# Substitutions in a nanobody against a Yersinia tail fiber assembly protein

The target is a tail fiber assembly protein from Yersinia.

Target sequence: MKTYAFVQRDLVVEIILPAVDLDGKEIGIKNRFAPDFVAVMYDITEMKPAPKSGWTYKNGVFAEPVPYQPTAEEILAINEKERDRLLTMATLAITPLQDAVDLDDAKPEEIVMLKKWKQYRVTVNRTDLTKFNPTWPDIPQ

Starting nanobody, numbered sequentially along the chain: EVQLVESGGGLVQAGESLRLSCAASGSTGIPYFSGWYRQPPGKQREGVAAINDDGSKFYAESVKGRFAISKANAKNTVYLQMNSLRPEDTAVYYCKVFVNGKDYWGQGTQVTVSS

Modelled complex:
């Protein structure tokens, strides 16, 4: 019973499992698929670890995908975007609460919430963006 | 998340044609690889036709010359034109896309070919 990896360019896109006829006898790969399809299938029956969809295939070698490892510049850029998103969210929450205070029309709970959101926004702005996983403050309740 | 909806299945007589469509929803761009698969009654699912993002096409031996896969990238849709249908083509037909290292499957459409 043979198992194949179907490869497109550098990528395993499918694992082709064995098939059997009505008598339980294996159907050969050339009887299942046209020749140009078979030409990009590779016998992986005995390989350990067994290749899976998403693996790479280069120069006759199957390999697991390399986990993403960001550079310091990429880490900073990702964290800057998250900080800016959180600052924007906080600003949208603050603005109507501040208007209520400015109009002398704020409810007690609005005053408390305004202070919590302002503290949150200050903490977000001060977060160390150079760490791979920054500690963001909890969203006010 | 990608969602796939097949359509175009039905009951036909041997020798007739059907066209299957697989519409993709969700923000995925052009899939790296798309394909049609079928599961005949009482048998395992098998690959029928495939198309990659550069338009290269692949077929099962039993359908080459009768079936044609195509796609319309602007509509996020993959098609299977099935000509000269035979009773042995009777199966549930599924579409699949491979995108961002993941497979997404449709729910299937029944094709029945009577003699």
């Amino acid at each position: 019973m043979k198992t194949y990896a179907f490869v497109q360019r550098d990528l395993v896109v499918e694992i082709i499992l064995p098939a059997v006829d009505l008598d339980g006898k294996e159907i050969g790969i050339k009887n299942r698929f046209a020749p140009d399809f078979v030409a990009v299938m590779y016998d992986i029956t005995e390989m350990k670890p067994a290749p899976k969809s998403g693996w790479t295939y280069k120069n006759g070698v199957f390999a697991e995908p390399v986990p993403y490892q960001p550079t310091a510049e990429e880490i900073l850029a990702i964290n800057e975007k998250e900080r800016d998103r959180l600052l924007t969210m906080a600003t949208l929450a603050i603005t109507p609460l501040q208007d209520a205070v400015d109009l002398d029309d704020a409810k007690p709970e609005e005053i408390v919430m305004l202070k919590k959101w302002k503290q949150y926004r200050v903490t977000v702005n001060r977060t160390d963006l150079t760490k791979f996983n920054p500690t963001w403050p909890d969203i006010p309740q | 998340e990608v969602q796939l909806v097949e359509s175009g299945g039905g009951l036909v007589q041997a020798g007739e044609s059907l066209r299957l469509s697989c519409a993709a929803s969700g923000s995925t761009g052009i899939p790296y690889f798309s394909g049609w698969y079928r599961q005949p009654p009482g048998k395992q699912r098998e690959g029928v036709a495939a198309i990659n993002d550069d338009g290269s096409k692949f077929y099962a031996e039993s359908v080459k010359g009768r079936f044609a896969i195509s796609k319309a990238n602007a509509k996020n849709t993959v098609y299977l034109q099935m000509n000269s249908l035979r009773p042995e083509d009777t199966a549930v037909y599924y579409c699949k896309v491979f995108v961002n290292g993941k497979d997404y499957w449709g729910q299937g459409t029944q094709v029945t070919v009577s003699s």

All structures and binding effects described here are computed predictions, and none has been measured.

## Tyrosine in place of Phe33

The nanobody's Phe33, in CDR1, rests against target Phe6, Gln8 and Val13. With tyrosine there, the mutant is less likely to bind, by the model, and the starting design remains the reference for comparison. No reliable pose emerges, but the added hydroxyl may be ill suited to this largely nonpolar patch.

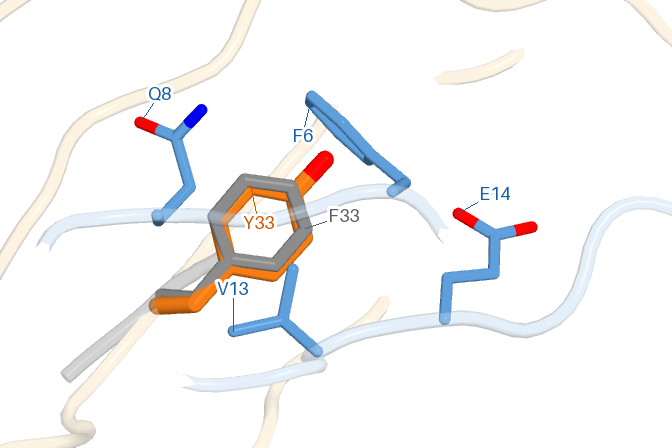
Tyrosine (new side chain, orange) in place of Phe33 (old, gray), with target Phe6, Gln8, Val13 and Glu14 in blue. Each close-up shows one of several predicted models, with close polar atoms joined by dashes; some don't hold up in repeat predictions, and the text doesn't count them.

## Lysine in place of Ser56

Ser56 in CDR2 has no lasting contact with the target. The lysine mutant is superior by the score and becomes the reference. Lysine forms no steady contact either, so the contacts do not explain the gain.

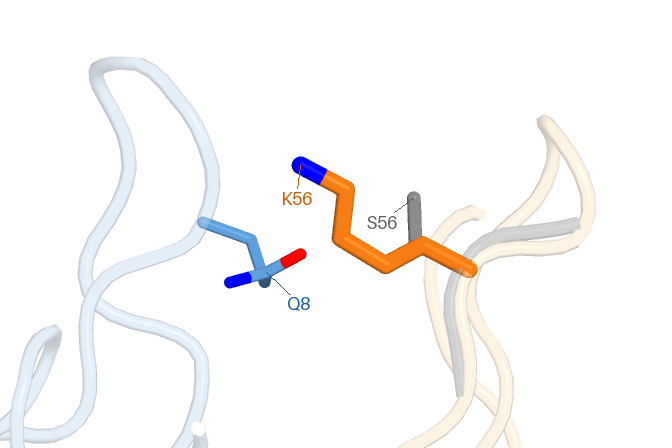
Lysine in place of Ser56, with target Gln8.

## Isoleucine in place of Phe98

Phe98 in CDR3 covers target Leu11 and Val13. By the model, isoleucine makes the nanobody far less likely to bind, and the substitution is dropped. The mutant's pose is uncertain; perhaps a smaller, branched side chain cannot span both residues as the ring does.

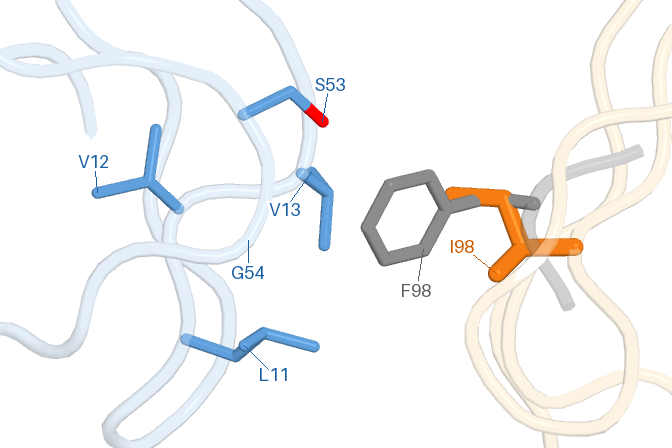
Isoleucine in place of Phe98, with target Leu11, Val12 and Val13.

## Tyrosine in place of Asp53

Asp53 in CDR2 forms a salt bridge with target Arg9. The tyrosine mutant is far inferior by the score, so aspartate stays. The complex cannot be modelled with confidence, but losing a negative charge beside the arginine is a plausible cause, as is the added bulk.

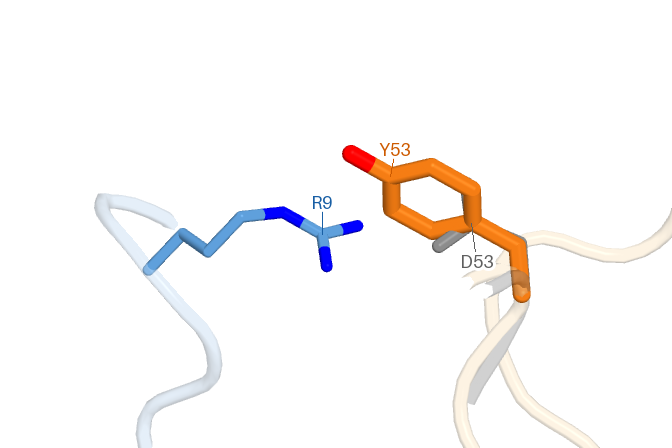
Tyrosine in place of Asp53, with target Arg9 and the mutant laid onto the earlier design's pose.

## Tryptophan in place of Tyr32

Tyr32 in CDR1 hydrogen bonds to the target's Gln8 backbone and to Arg9, and lies against Arg9, Leu11 and Val13. The tryptophan mutant is inferior by the score and is set aside. It still touches Arg9 and Leu11 but loses Val13 and both hydrogen bonds, suggesting that the larger ring cannot reproduce tyrosine's fit.

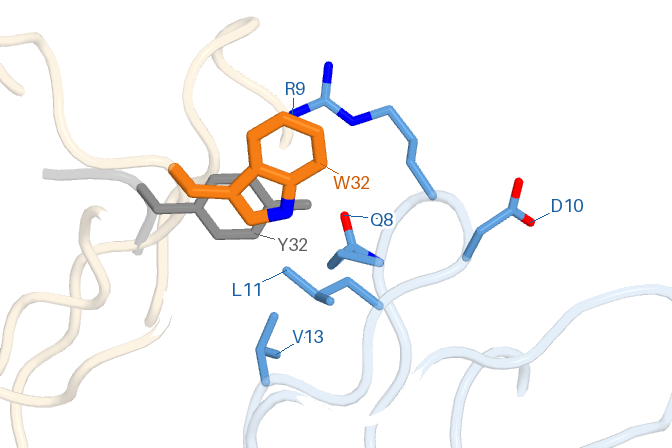
Tryptophan in place of Tyr32, with target Gln8, Arg9, Leu11 and Val13.

## Valine in place of Tyr59

Tyr59 in CDR2 shares a backbone-to-backbone hydrogen bond with target Ala34. The valine mutant is far less likely to bind, by the model, and the reference stands. No dependable pose is found. Valine has the same backbone groups, so the aromatic side chain may be helping to hold this segment in position.

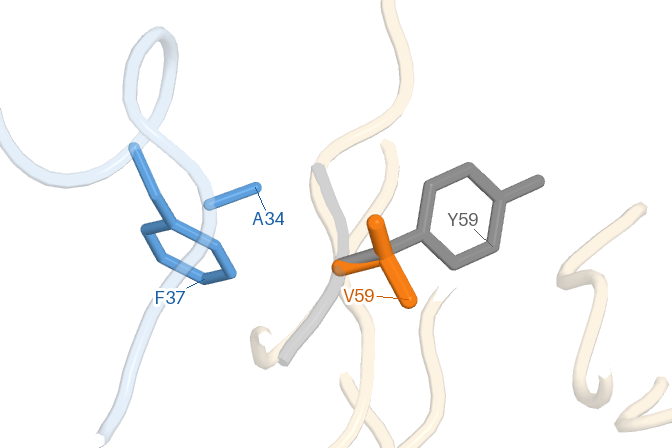
Valine in place of Tyr59, with target Ala34 and Phe37.

## Phenylalanine in place of Gly29 and glutamine in place of Asn100

Neither Gly29 in CDR1 nor Asn100 in CDR3 consistently touches the target. By the model, the double mutant is more likely to bind, and both substitutions enter the reference. The new residues also lack steady target contacts, leaving the gain unexplained and attributable only to the pair.

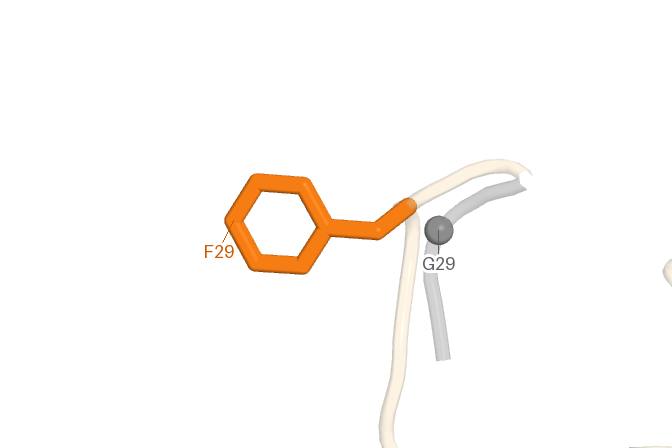
Phenylalanine in place of Gly29, with no target residue close enough to be drawn.

## Threonine in place of Asp53 and arginine in place of Tyr59

In CDR2, Asp53 pairs with target Arg9, while Tyr59 bonds through its backbone to target Ala34. Replacing both gives a mutant that is far inferior by the score and is not kept. Its placement on the target is unresolved. The missing negative charge or the missing ring could be responsible, and their effects cannot be separated here.

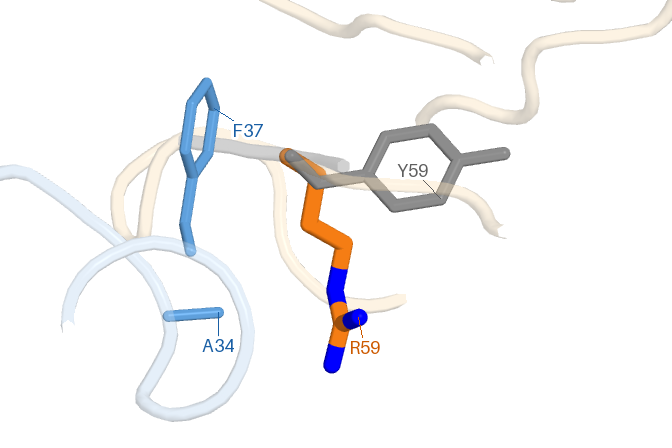
Arginine in place of Tyr59, with target Ala34 and Phe37.

## Methionine in place of Tyr32

This substitution puts a flexible chain where Tyr32 hydrogen bonds to target Gln8 and Arg9 and touches Leu11 and Val13. The mutant is less likely to bind, by the model, and tyrosine is retained. Methionine meets target Gln8, Arg9 and Leu11, and nanobody Phe98 gains contact with target Gly54. That apparently fails to offset losing Val13 and both hydrogen bonds.

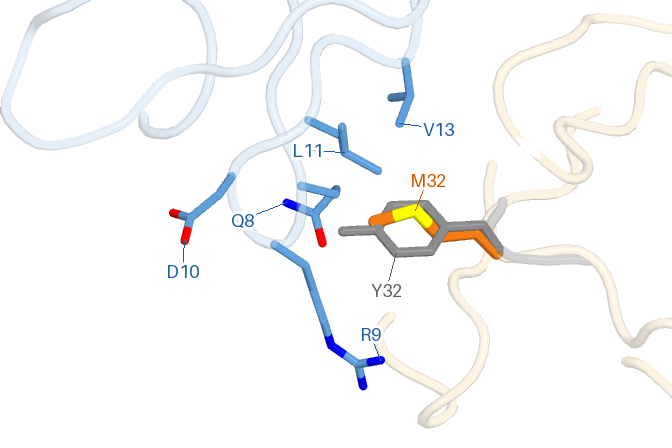
Methionine in place of Tyr32, with target Gln8, Arg9, Leu11 and Val13.

## Phenylalanine in place of Tyr32 and lysine in place of Tyr59

Both nanobody tyrosines hydrogen bond to the target, Tyr32 to Gln8 and Arg9, and Tyr59 to Ala34. By the score, this mutant is far inferior, leaving the reference unchanged.

Phe32 preserves the packing but neither hydrogen bond, while Lys59 loses the backbone bond and only grazes target Phe33, Ala34 and Phe37. Nanobody Phe58 and Lys64 lose contact with target Val40 and Ala34, respectively, although new contacts form elsewhere with target Arg32, Val13 and Gly54. The lost hydrogen bonds probably matter, but neither substitution is tested alone.

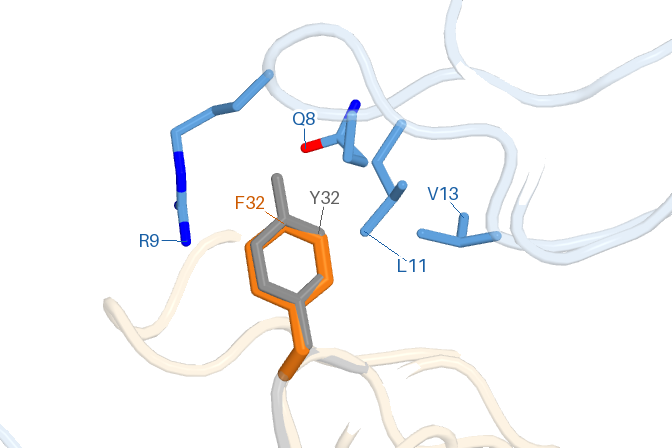
Phenylalanine in place of Tyr32, with target Gln8, Arg9, Leu11 and Val13 and the old binder laid onto the new pose.

## Histidine in place of Phe33

Here a smaller, polar ring replaces nanobody Phe33 against target Phe6, Gln8 and Val13. The mutant is far less likely to bind, by the model, and is discarded. Histidine keeps only Phe6 and Val13. Nanobody Lys96 trades its salt bridge with target Glu14 for a hydrogen bond to the Val13 backbone, and nanobody Asn52 and Phe98 gain some packing. As with tyrosine, polarity at position 33 seems unfavorable, and the broken salt bridge may add to the cost.

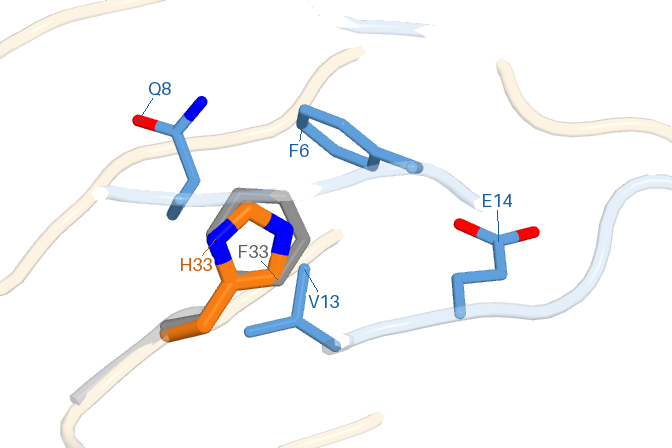
Histidine in place of Phe33, with target Phe6, Gln8, Val13 and Glu14.

## Phenylalanine in place of Tyr59

This substitution removes only the hydroxyl from Tyr59, the backbone partner of target Ala34. The mutant is about equal by the score, and the reference keeps tyrosine. The backbone bond survives, suggesting that the ring matters here and the hydroxyl is dispensable.

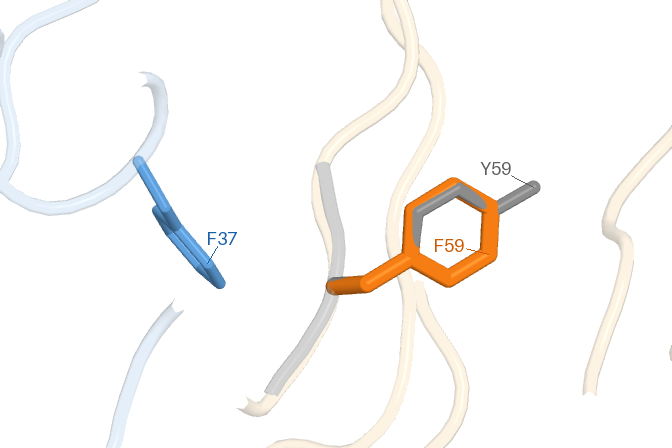
Phenylalanine in place of Tyr59, with target Phe37 and the old binder laid onto the new pose.

## Leucine in place of Gly101

Gly101 in CDR3 makes no persistent target contact. With leucine, the nanobody is more likely to bind, by the model, and this mutant becomes the reference. Leu101 reaches target Leu11. The added hydrophobic contact appears to outweigh two losses: Tyr32's hydrogen bond to target Arg9 and nanobody Phe33's contact with target Gln8.

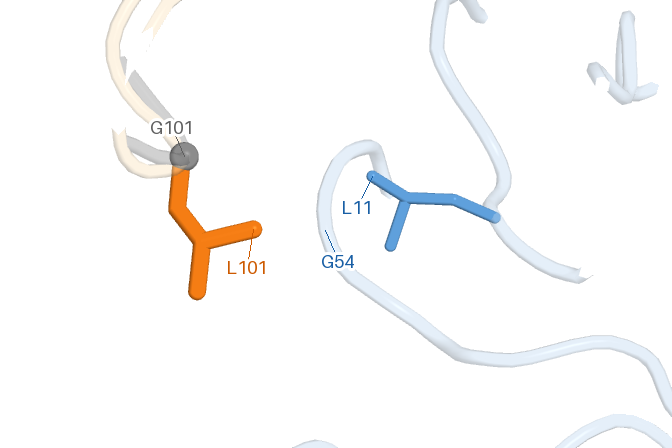
Leucine in place of Gly101, with target Leu11 and Gly54 and the old binder laid onto the new pose.

## Serine in place of Phe29 and isoleucine in place of Tyr32

In CDR1, Phe29 has no steady target partner, whereas Tyr32 now bonds to the target's Gln8 backbone and lies against Gln8, Arg9, Leu11 and Val13. The double mutant is inferior by the score and is not carried forward. Ile32 touches only Arg9, nanobody Lys64 loses its salt bridge to target Asp36, and Phe98 leaves target Leu11. Reduced contact at position 32 is a likely cause, though serine may contribute.

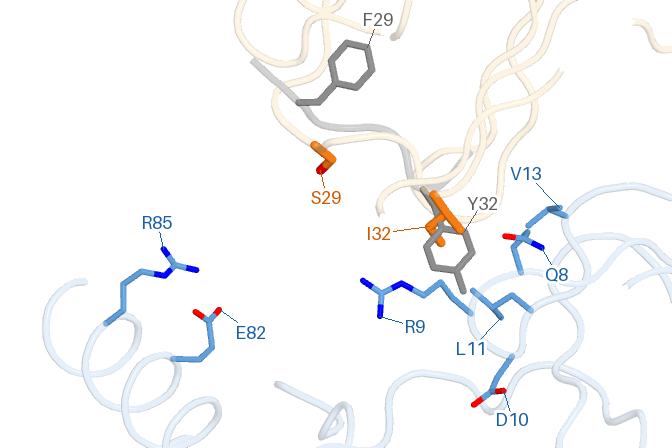
Isoleucine in place of Tyr32 and serine in place of Phe29, with target Gln8, Arg9, Leu11, Val13, Glu82 and Arg85.

## Valine in place of Phe33

In the current reference, nanobody Phe33 touches target Phe6 and Val13. The valine mutant is superior by the score and becomes the reference. Val33 sits against target Gln8 and Val13, nanobody Ala50 now meets Phe6, and Tyr32 regains its hydrogen bond to Arg9. Unlike tyrosine and histidine, valine adds no polar group, and its small size may let neighboring residues settle closer.

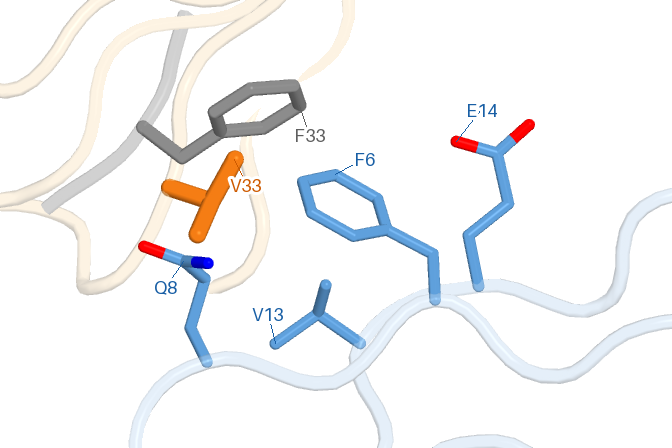
Valine in place of Phe33, with target Phe6, Gln8, Val13 and Glu14.

## The final design and what the predictions favor

The best design carries Phe29, Val33, Lys56, Gln100 and Leu101. By the model, it is far more likely to bind than the starting nanobody, and its interface is predicted with confidence.

Final sequence: EVQLVESGGGLVQAGESLRLSCAASGSTFIPYVSGWYRQPPGKQREGVAAINDDGKKFYAESVKGRFAISKANAKNTVYLQMNSLRPEDTAVYYCKVFVQLKDYWGQGTQVTVSS

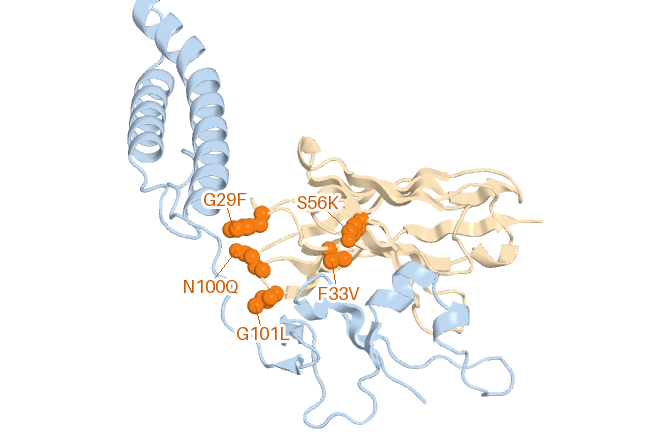
The final complex, with the target in pale blue, the nanobody in pale orange and side chains that differ from the start as orange spheres.

The predictions favor a binder that covers the target's strand residues Phe6, Leu11 and Val13 with nonpolar groups. This means a compact hydrophobic residue at nanobody position 33, phenylalanine at 98 and leucine at 101. Tyrosine is preferred at 32, where it both packs and hydrogen bonds, and an aromatic ring at 59, whose backbone bonds to target Ala34.

Around this core, nanobody Asp53 and Asp54 pair with target Arg9, Lys96 and Tyr37 with target Glu14, and Lys64 with target Asp36. Nanobody Phe58 spans target Phe6 and the helix bearing Phe37. Of these positions only 53 is varied, so the roles of the others rest on modelled contacts alone.

The predictions disfavor polar rings at 33, isoleucine at 98, loss of the ring at 59, loss of the negative charge at 53, and replacements at 32 that give up tyrosine's hydrogen bonding.